# Nanobody designs against a KaiB family protein from Alphaproteobacteria

Target, a circadian clock KaiB family protein, numbered sequentially as shown: MDLVETPSSGAVLRLRLYVARSTPNSVRAEHNLSLILDGLDLGTTPPELEIIDVFSQPRRAITDGIIVTPTLICQAADKRLFLMGDLTDHAQVRRVLMDLMTA
Starting nanobody, numbered the same way along its own chain: QVQLQESGGGLVQAGGSLRLTCALSERSFSILAMGWFRQPPGKEREFVASLEVSDGETHYTDSVKGRFTISRDNAENTLYLQMNSLKTEDTAVYYCAAILSLRGYPGVGQLYWGQGTQVTVSS

Backbone model:
């Protein structure tokens, strides 16, 4: 299968939320992310979302350079941004996601 | 541009000590979190230690607890790893990593890696 490097005008937003089991900050981050995404319109392509427990999948956390939890990695095309903490500031997170998709 | 530069590695006898330093090339960035990782010969990279700047919370992998201490110099934007009671199992390339704040977006960061410094512990 050939790897095709074609930029897409509708680049897929990939979100990976790294959590530590059911710690309070992790639970809040999952809840806040759900609310953030419900209020967000990124065009026609829904984001790819994964929630990853660092204790269940430690190699993924190391590969992605997770230093603290919870951490949300937001990726579109060649850009990767890290938002640490429980994502309480919904407006900030939405602005980041919108800027990532338009830049 | 922004670069992380490790120093302080080298050859040391088991039981000895080394202090690794990770310097940020630019001082205008806010550090949100920083950490040390290592890659032993023939193995995958593994987590060693981390420090979250907002609350000073540190975390260590079990095999280094009590022997390694992560710290930073707030004034110099420099990260340290003090490694005491070194064992041959600690032999690895050590990488520092940091999440640096984006300009204009407090609390939003990007991940940067250093180039690595070799630590070799001989018996």
């Amino acid at each position: 299968m050939d790897l095709v490097e074609t930029p897409s005008s509708g680049a897929v937003l990939r979100l990976r939320l790294y959590v530590a089991r059911s710690t309070p900050n992790s639970v809040r981050a999952e809840h806040n992310l759900s609310l953030i995404l419900d209020g967000l319109d990124l065009g026609t392509t829904p984001p790819e979302l994964e929630i990853i427990d660092v204790f269940s999948q430690p190699r993924r956390a190391i590969t992605d350079g997770i230093i603290v939890t919870p951490t949300l990695i937001c990726q579109a095309a060649d850009k990767r941004l890290f938002l640490m903490g429980d994502l309480t500031d919904h407006a900030q997170v939405r602005r980041v996601l919108m800027d990532l998709m338009t830049a | 541009q922004v670069q992380l530069q490790e120093s302080g590695g080298g050859l040391v006898q088991a039981g000895g000590s080394l202090r690794l330093t990770c310097a940020l090339s630019e001082r205008s960035f806010s550090i949100l979190a920083m950490g040390w990782f290592r890659q032993p010969p023939g193995k995958e990279r593994e987590f060693v230690a981390s420090l979250e700047v907002s609350d000073g919370e540190t975390h260590y992998t079990d095999s280094v607890k009590g022997r390694f201490t992560i710290s930073r110099d707030n004034a110099e934007n420099t990260l340290y790893l003090q490694m005491n009671s070194l064992k041959t199992e600690d032999t690895a390339v050590y990488y520092c990593a940091a999440i640096l704040s984006l300009r204009g977006y407090p609390g939003v960061g990007q991940l940067y890696w250093g180039q690595g410094t070799q630590v070799t512990v001989s018996s």

Every structure and every effect on binding described here was computed from predicted complexes and their interfaces; none was measured.

1. The first mutant carried two replacements in CDR3, Ile99 to Pro and Tyr105 to Gly. Ile99 had sat against the target's Ile67, Phe82 and Met84, while Tyr105 had packed on the target's Val96 and hydrogen-bonded to its Asp99. Here the pair was predicted to lower binding by a wide margin, and the incumbent stayed. The model could no longer place the nanobody reliably. Both replacements gave up side-chain surface, which may be why, but their shares cannot be separated.

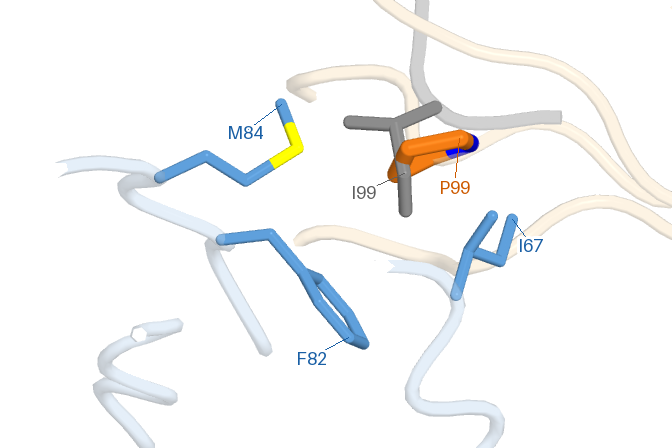
Ile99 to Pro, with the old side chain gray, the new one orange and the target's Ile67, Phe82 and Met84 blue, the mutant laid onto the earlier pose. The close-ups each come from a single predicted structure, whose polar contacts are dashed; the text follows the consensus of the predictions, so the two can differ.

2. The next mutant had one replacement, Glu52 to Ile in CDR2, where the glutamate had packed on the target's Val68. Per the model, Glu52 to Ile probably lowered affinity for the target, a plain loss, and the incumbent was kept. Ile52 still packed on Val68, and the binder's Phe37 gained contact with Gly65, but the binder's Glu44 no longer packed on the target's Arg59. That loss may have contributed; the contacts do not fully explain the result.

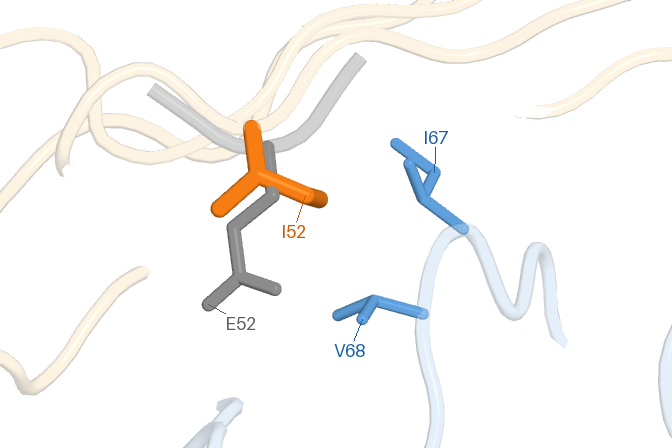
Glu52 to Ile beside the target's Ile67 and Val68.

3. This mutant combined Ala33 to Pro in CDR1 with Leu102 to Arg in CDR3. Ala33 had rested on the target's Ile67, and Leu102 on its Leu81. In the modelled complex, the double mutant was expected to bind far less favorably than the incumbent, which remained in place. No dependable pose emerged. Arginine would bring a charge to greasy Leu81, a likely handicap, though the proline may have mattered as much.

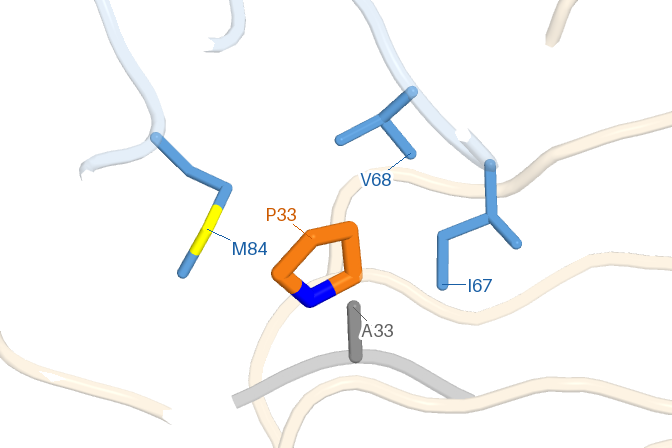
Ala33 to Pro near the target's Ile67, Val68 and Met84.

4. Ile99 to Ala was made alone, at the CDR3 position that touched the target's Ile67, Phe82 and Met84. It was Ile99 to Ala whose predicted consequences were tested here: binding worsened greatly, and the incumbent stood. The nanobody's placement became unreliable. Alanine is also hydrophobic but much smaller, so it probably left too little surface to cover those three residues.

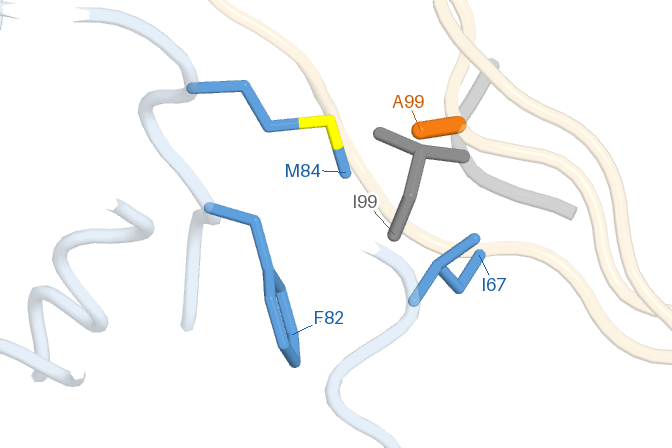
Ile99 to Ala facing the target's Ile67, Phe82 and Met84.

5. Ile99 to Trp, again a single replacement, put a large aromatic side chain where isoleucine had met the target's Ile67, Phe82 and Met84. The predicted change in binding was a large decrease, and the incumbent was retained. Once more the model found no trustworthy pose. The likeliest reason is bulk: tryptophan is hydrophobic, but much larger than the side chain it replaced.

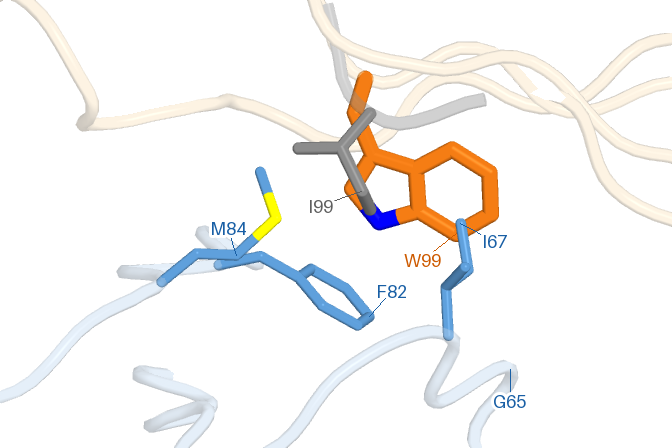
Ile99 to Trp among the target's Gly65, Ile67, Phe82 and Met84.

6. Three replacements came together: Gly35 to Leu in CDR1, and Ile99 to Met and Pro106 to Tyr in CDR3. Gly35 had only grazed the target's Ile67, Ile99 had packed on Ile67, Phe82 and Met84, and Pro106 had made a hydrogen bond to Gln92 through its own backbone. Our calculations indicated that the triple mutant strongly disfavored complex formation with the target, so the incumbent did not change. The pose was lost. Added bulk at position 35 is one possible cause, but nothing here isolates it.

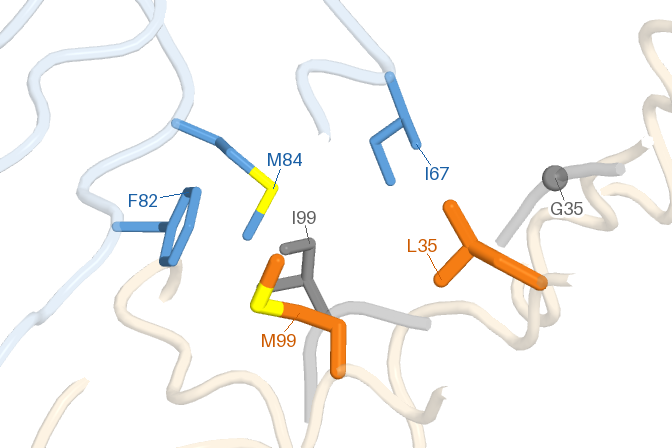
Ile99 to Met and Gly35 to Leu near the target's Ile67, Phe82 and Met84.

7. Another triple mutant joined Leu32 to Phe and Gly35 to His in CDR1 with Tyr105 to Asp in CDR3. Leu32 had packed on the target's Met84, Gly35 had lightly touched Ile67, and Tyr105 had met Val96 and Asp99. Here the three replacements were predicted to lower binding severely, leaving the incumbent unchanged. No firm placement survived. Asp105 would set a negative charge near the target's own Asp99, a plausible fault among three candidates.

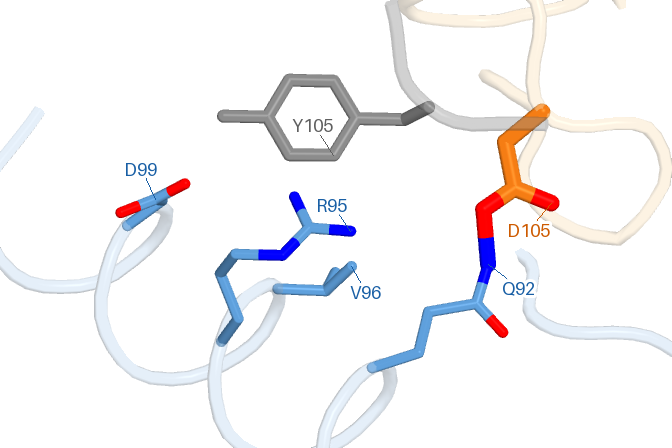
Tyr105 to Asp near the target's Gln92, Arg95, Val96 and Asp99.

8. Pro106 to Lys was tried alone in CDR3, where the proline's backbone had hydrogen-bonded to the target's Gln92. Per the model, Pro106 to Lys probably boosted affinity for the target, a plain gain, and this mutant became the incumbent. Lys106 kept the backbone bond to Gln92, while the neighboring Gly107 gained a backbone-to-backbone hydrogen bond with Met84. Lysine is less rigid than proline, which may have let the loop settle into that extra bond.

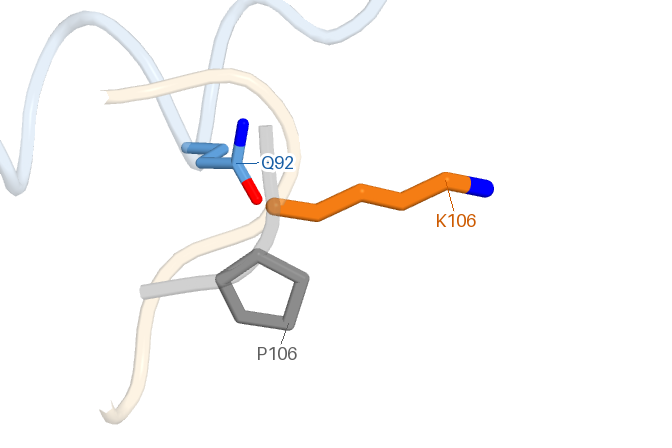
Pro106 to Lys beside the target's Gln92.

9. Two CDR3 replacements followed, Leu100 to Val and Gly107 to Glu. Leu100 had no steady target contact; Gly107 held its backbone bond with the target's Met84. In the modelled complex, this mutant was expected to bind more favorably than the incumbent, and it was carried forward. Glu107 preserved the backbone bond, while the binder's Glu52 now packed on Met84 and its Tyr105 on Gln92. Those added contacts may account for the gain, which belongs to the pair.

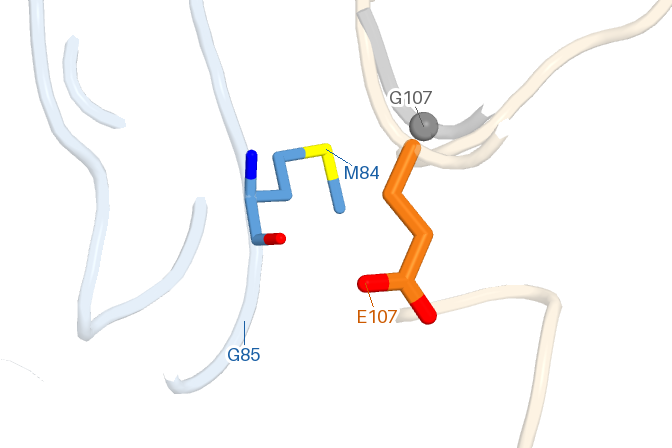
Gly107 to Glu near the target's Met84 and Gly85.

10. In CDR1, Ala33 to Leu was paired with Gly35 to Pro. Ala33 now packed on the target's Ile67, Val68 and Met84, and Gly35 still only brushed Ile67. It was this pair whose predicted consequences came next: binding worsened greatly, and the incumbent held its place. The model lost confidence in the pose. Leucine's extra size may have crowded a spot that alanine filled, although proline could equally have disturbed the loop.

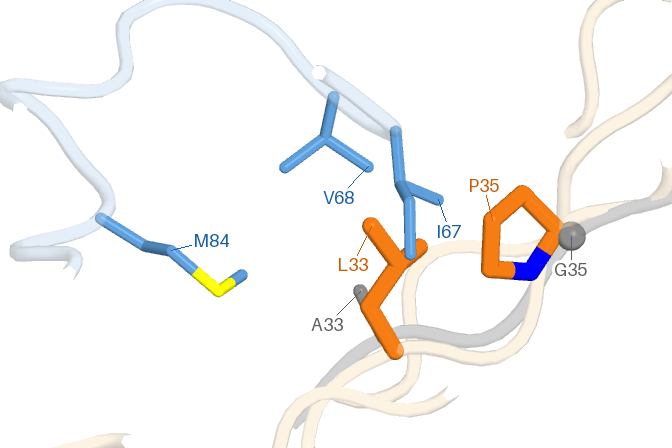
Ala33 to Leu and Gly35 to Pro near the target's Ile67, Val68 and Met84, the mutant laid onto the earlier pose.

11. Three CDR3 replacements were combined: Leu102 to Ile, Glu107 to Asn and Gln110 to Tyr. Leu102 and Gln110 had both packed on the target's Leu81, and Glu107 had its backbone bond with Met84. The predicted change in binding was an increase, a plain one, and the mutant became the incumbent. Ile102 touched Leu81 only weakly, but Asn107 kept the backbone bond and also packed on Met84, and Tyr110 covered both Arg80 and Leu81. Tyrosine's broad aromatic surface probably helped, though the gain is shared.

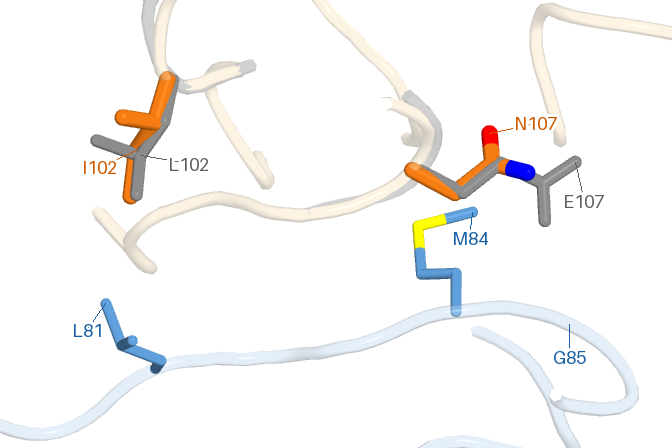
Glu107 to Asn and Leu102 to Ile near the target's Leu81, Met84 and Gly85.

12. This mutant changed Asn107 to Asp, Gly109 to Ser and Leu111 to Ile, all in CDR3. Asn107 had met the target's Met84, Gly109 had paired backbone to backbone with Phe82, and Leu111 had packed on Gly65 and Phe82. Our calculations indicated that the trio strongly disfavored complex formation with the target, and the incumbent stayed. The nanobody settled in a different pose: Ser109 bonded to Asn25 and Thr69, Ile111 lay against Val54, Ile66, Ile67 and Thr69, and Asp107 made only faint contacts. The negative charge of Asp107 may have favored leaving Met84, but the three effects are entangled.

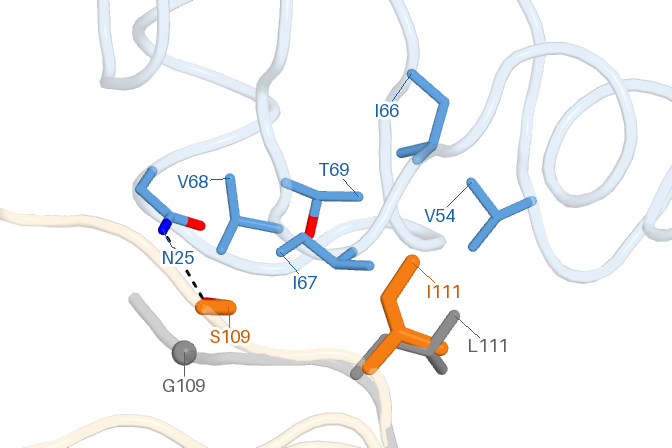
Leu111 to Ile and Gly109 to Ser near the target's Asn25, Val54, Ile66, Ile67, Val68 and Thr69, the old binder laid onto the new pose.

13. Ala98 to Met was a lone replacement at the start of CDR3, where alanine had made only slight contact with the target's Ile67. Here Ala98 to Met was predicted to keep binding about steady, and the incumbent was not replaced. Met98 touched Ile67 just as lightly. The longer hydrophobic side chain apparently found no new surface to use.

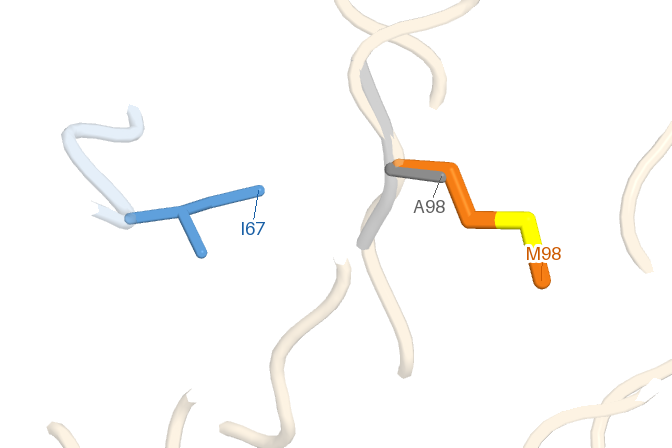
Ala98 to Met beside the target's Ile67.

14. Ser50 to Gly, in CDR2, removed a side chain that had packed on the target's Ile67 and hydrogen-bonded to its backbone. Per the model, Ser50 to Gly probably did not alter affinity for the target appreciably, and the incumbent remained. Gly50 kept only a slight touch on Ile67, while the binder's Phe37 gained contact with Gly65 and its Val108 with Leu81. These hydrophobic gains may have offset the lost bond.

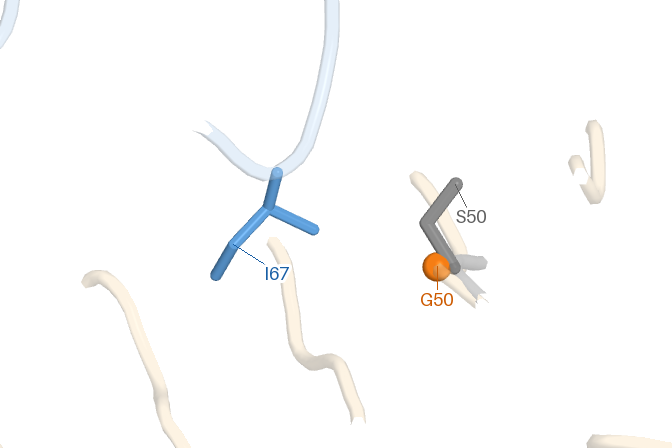
Ser50 to Gly beside the target's Ile67.

15. Leu32 to Arg in CDR1 was joined to Gly109 to Asn in CDR3. Leu32 had packed on the target's Met84, and Gly109 had held its backbone pairing with Phe82. In the modelled complex, the double mutant was expected to bind far less favorably than the incumbent, which was kept. No credible pose remained. Arginine would trade a hydrophobic contact for a charge at Met84, a probable weakness, but asparagine's part is unknown.

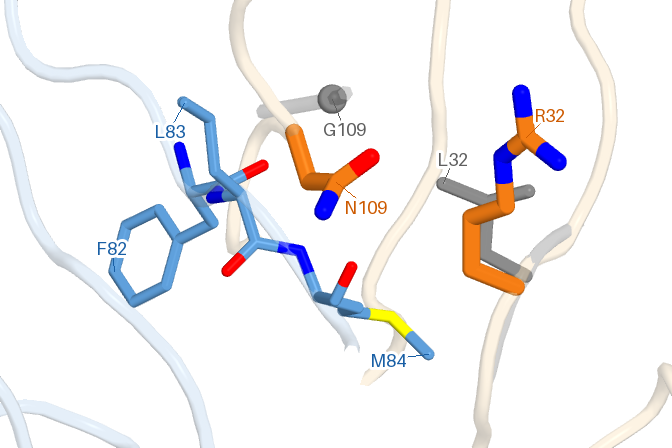
Gly109 to Asn and Leu32 to Arg near the target's Phe82, Leu83 and Met84, the mutant laid onto the earlier pose.

16. The replacements here were Phe29 to Val and Met34 to Val in CDR1, with Glu52 to Ala in CDR2. Phe29 had no steady target contact, Met34 had just reached the target's Ile67, and Glu52 had packed on Met84. It was this trio whose predicted consequences were examined: binding held at about the same level, and the incumbent stayed. Val34 still grazed Ile67, and Ala52 shifted to a weak touch on Val68. The altered side chains were mostly peripheral, which fits the small effect.

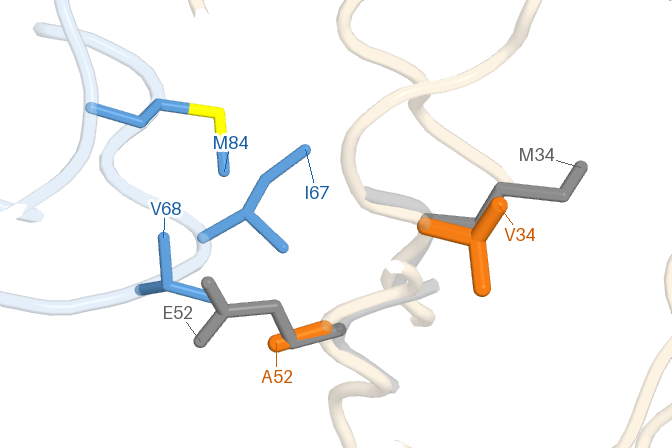
Glu52 to Ala and Met34 to Val near the target's Ile67, Val68 and Met84.

The overall best was therefore the mutant from paragraph 11, carrying Val100, Ile102, Lys106, Asn107 and Tyr110, and predicted to bind far better than the starting nanobody.

Final nanobody: QVQLQESGGGLVQAGGSLRLTCALSERSFSILAMGWFRQPPGKEREFVASLEVSDGETHYTDSVKGRFTISRDNAENTLYLQMNSLKTEDTAVYYCAAIVSIRGYKNVGYLYWGQGTQVTVSS

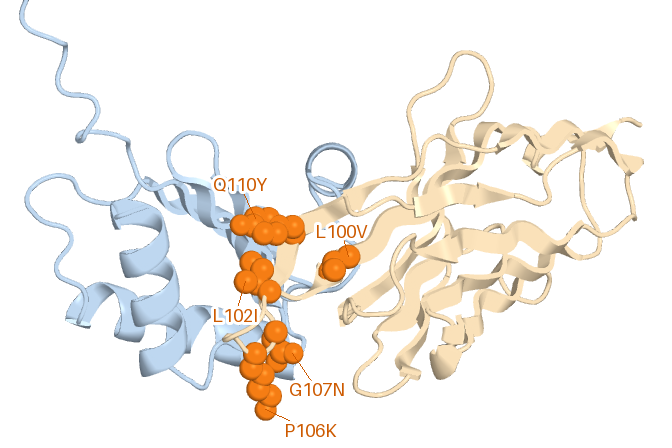
The whole final complex, target pale blue and binder pale orange, with side chains that differ from the start as orange spheres.

## What this target wants from a binder

The predictions favor a mid-sized hydrophobic side chain at binder position 99, against the target's Ile67, Phe82 and Met84. Isoleucine served; alanine and tryptophan each failed alone, and proline and methionine failed in company. Leucine at 32 and a small alanine at 33 also look worth keeping, as does glycine at 35, though every replacement there was tested alongside others.

Along CDR3, the predictions favor keeping the backbone bonds of residues 107 and 109 with the target's Met84 and Phe82. Position 107 accepted glycine, glutamate and asparagine; aspartate appeared only in a failed combination. Glycine at 109 and leucine at 111 are the cautious choices for the same reason. Lysine was favored over proline at 106, and tyrosine at 105 suits Gln92, Val96 and Asp99. Tyrosine at 110 belonged to a favorable trio and covers Arg80 and Leu81. Position 102 tolerated leucine or isoleucine, while arginine there is suspect.

Some positions leave room: 98 accepted methionine, 50 accepted glycine, and 52 accepted alanine within a neutral trio, but not isoleucine. In the framework, Glu44 forms a salt bridge with the target's Arg59, and Phe37, Arg45 and Trp113 add packing; none was varied, so keeping them is prudent rather than proven. Above all, the predictions advise against adding charge beside Met84 or Leu81, negative charge near Asp99, or a change of size at position 99.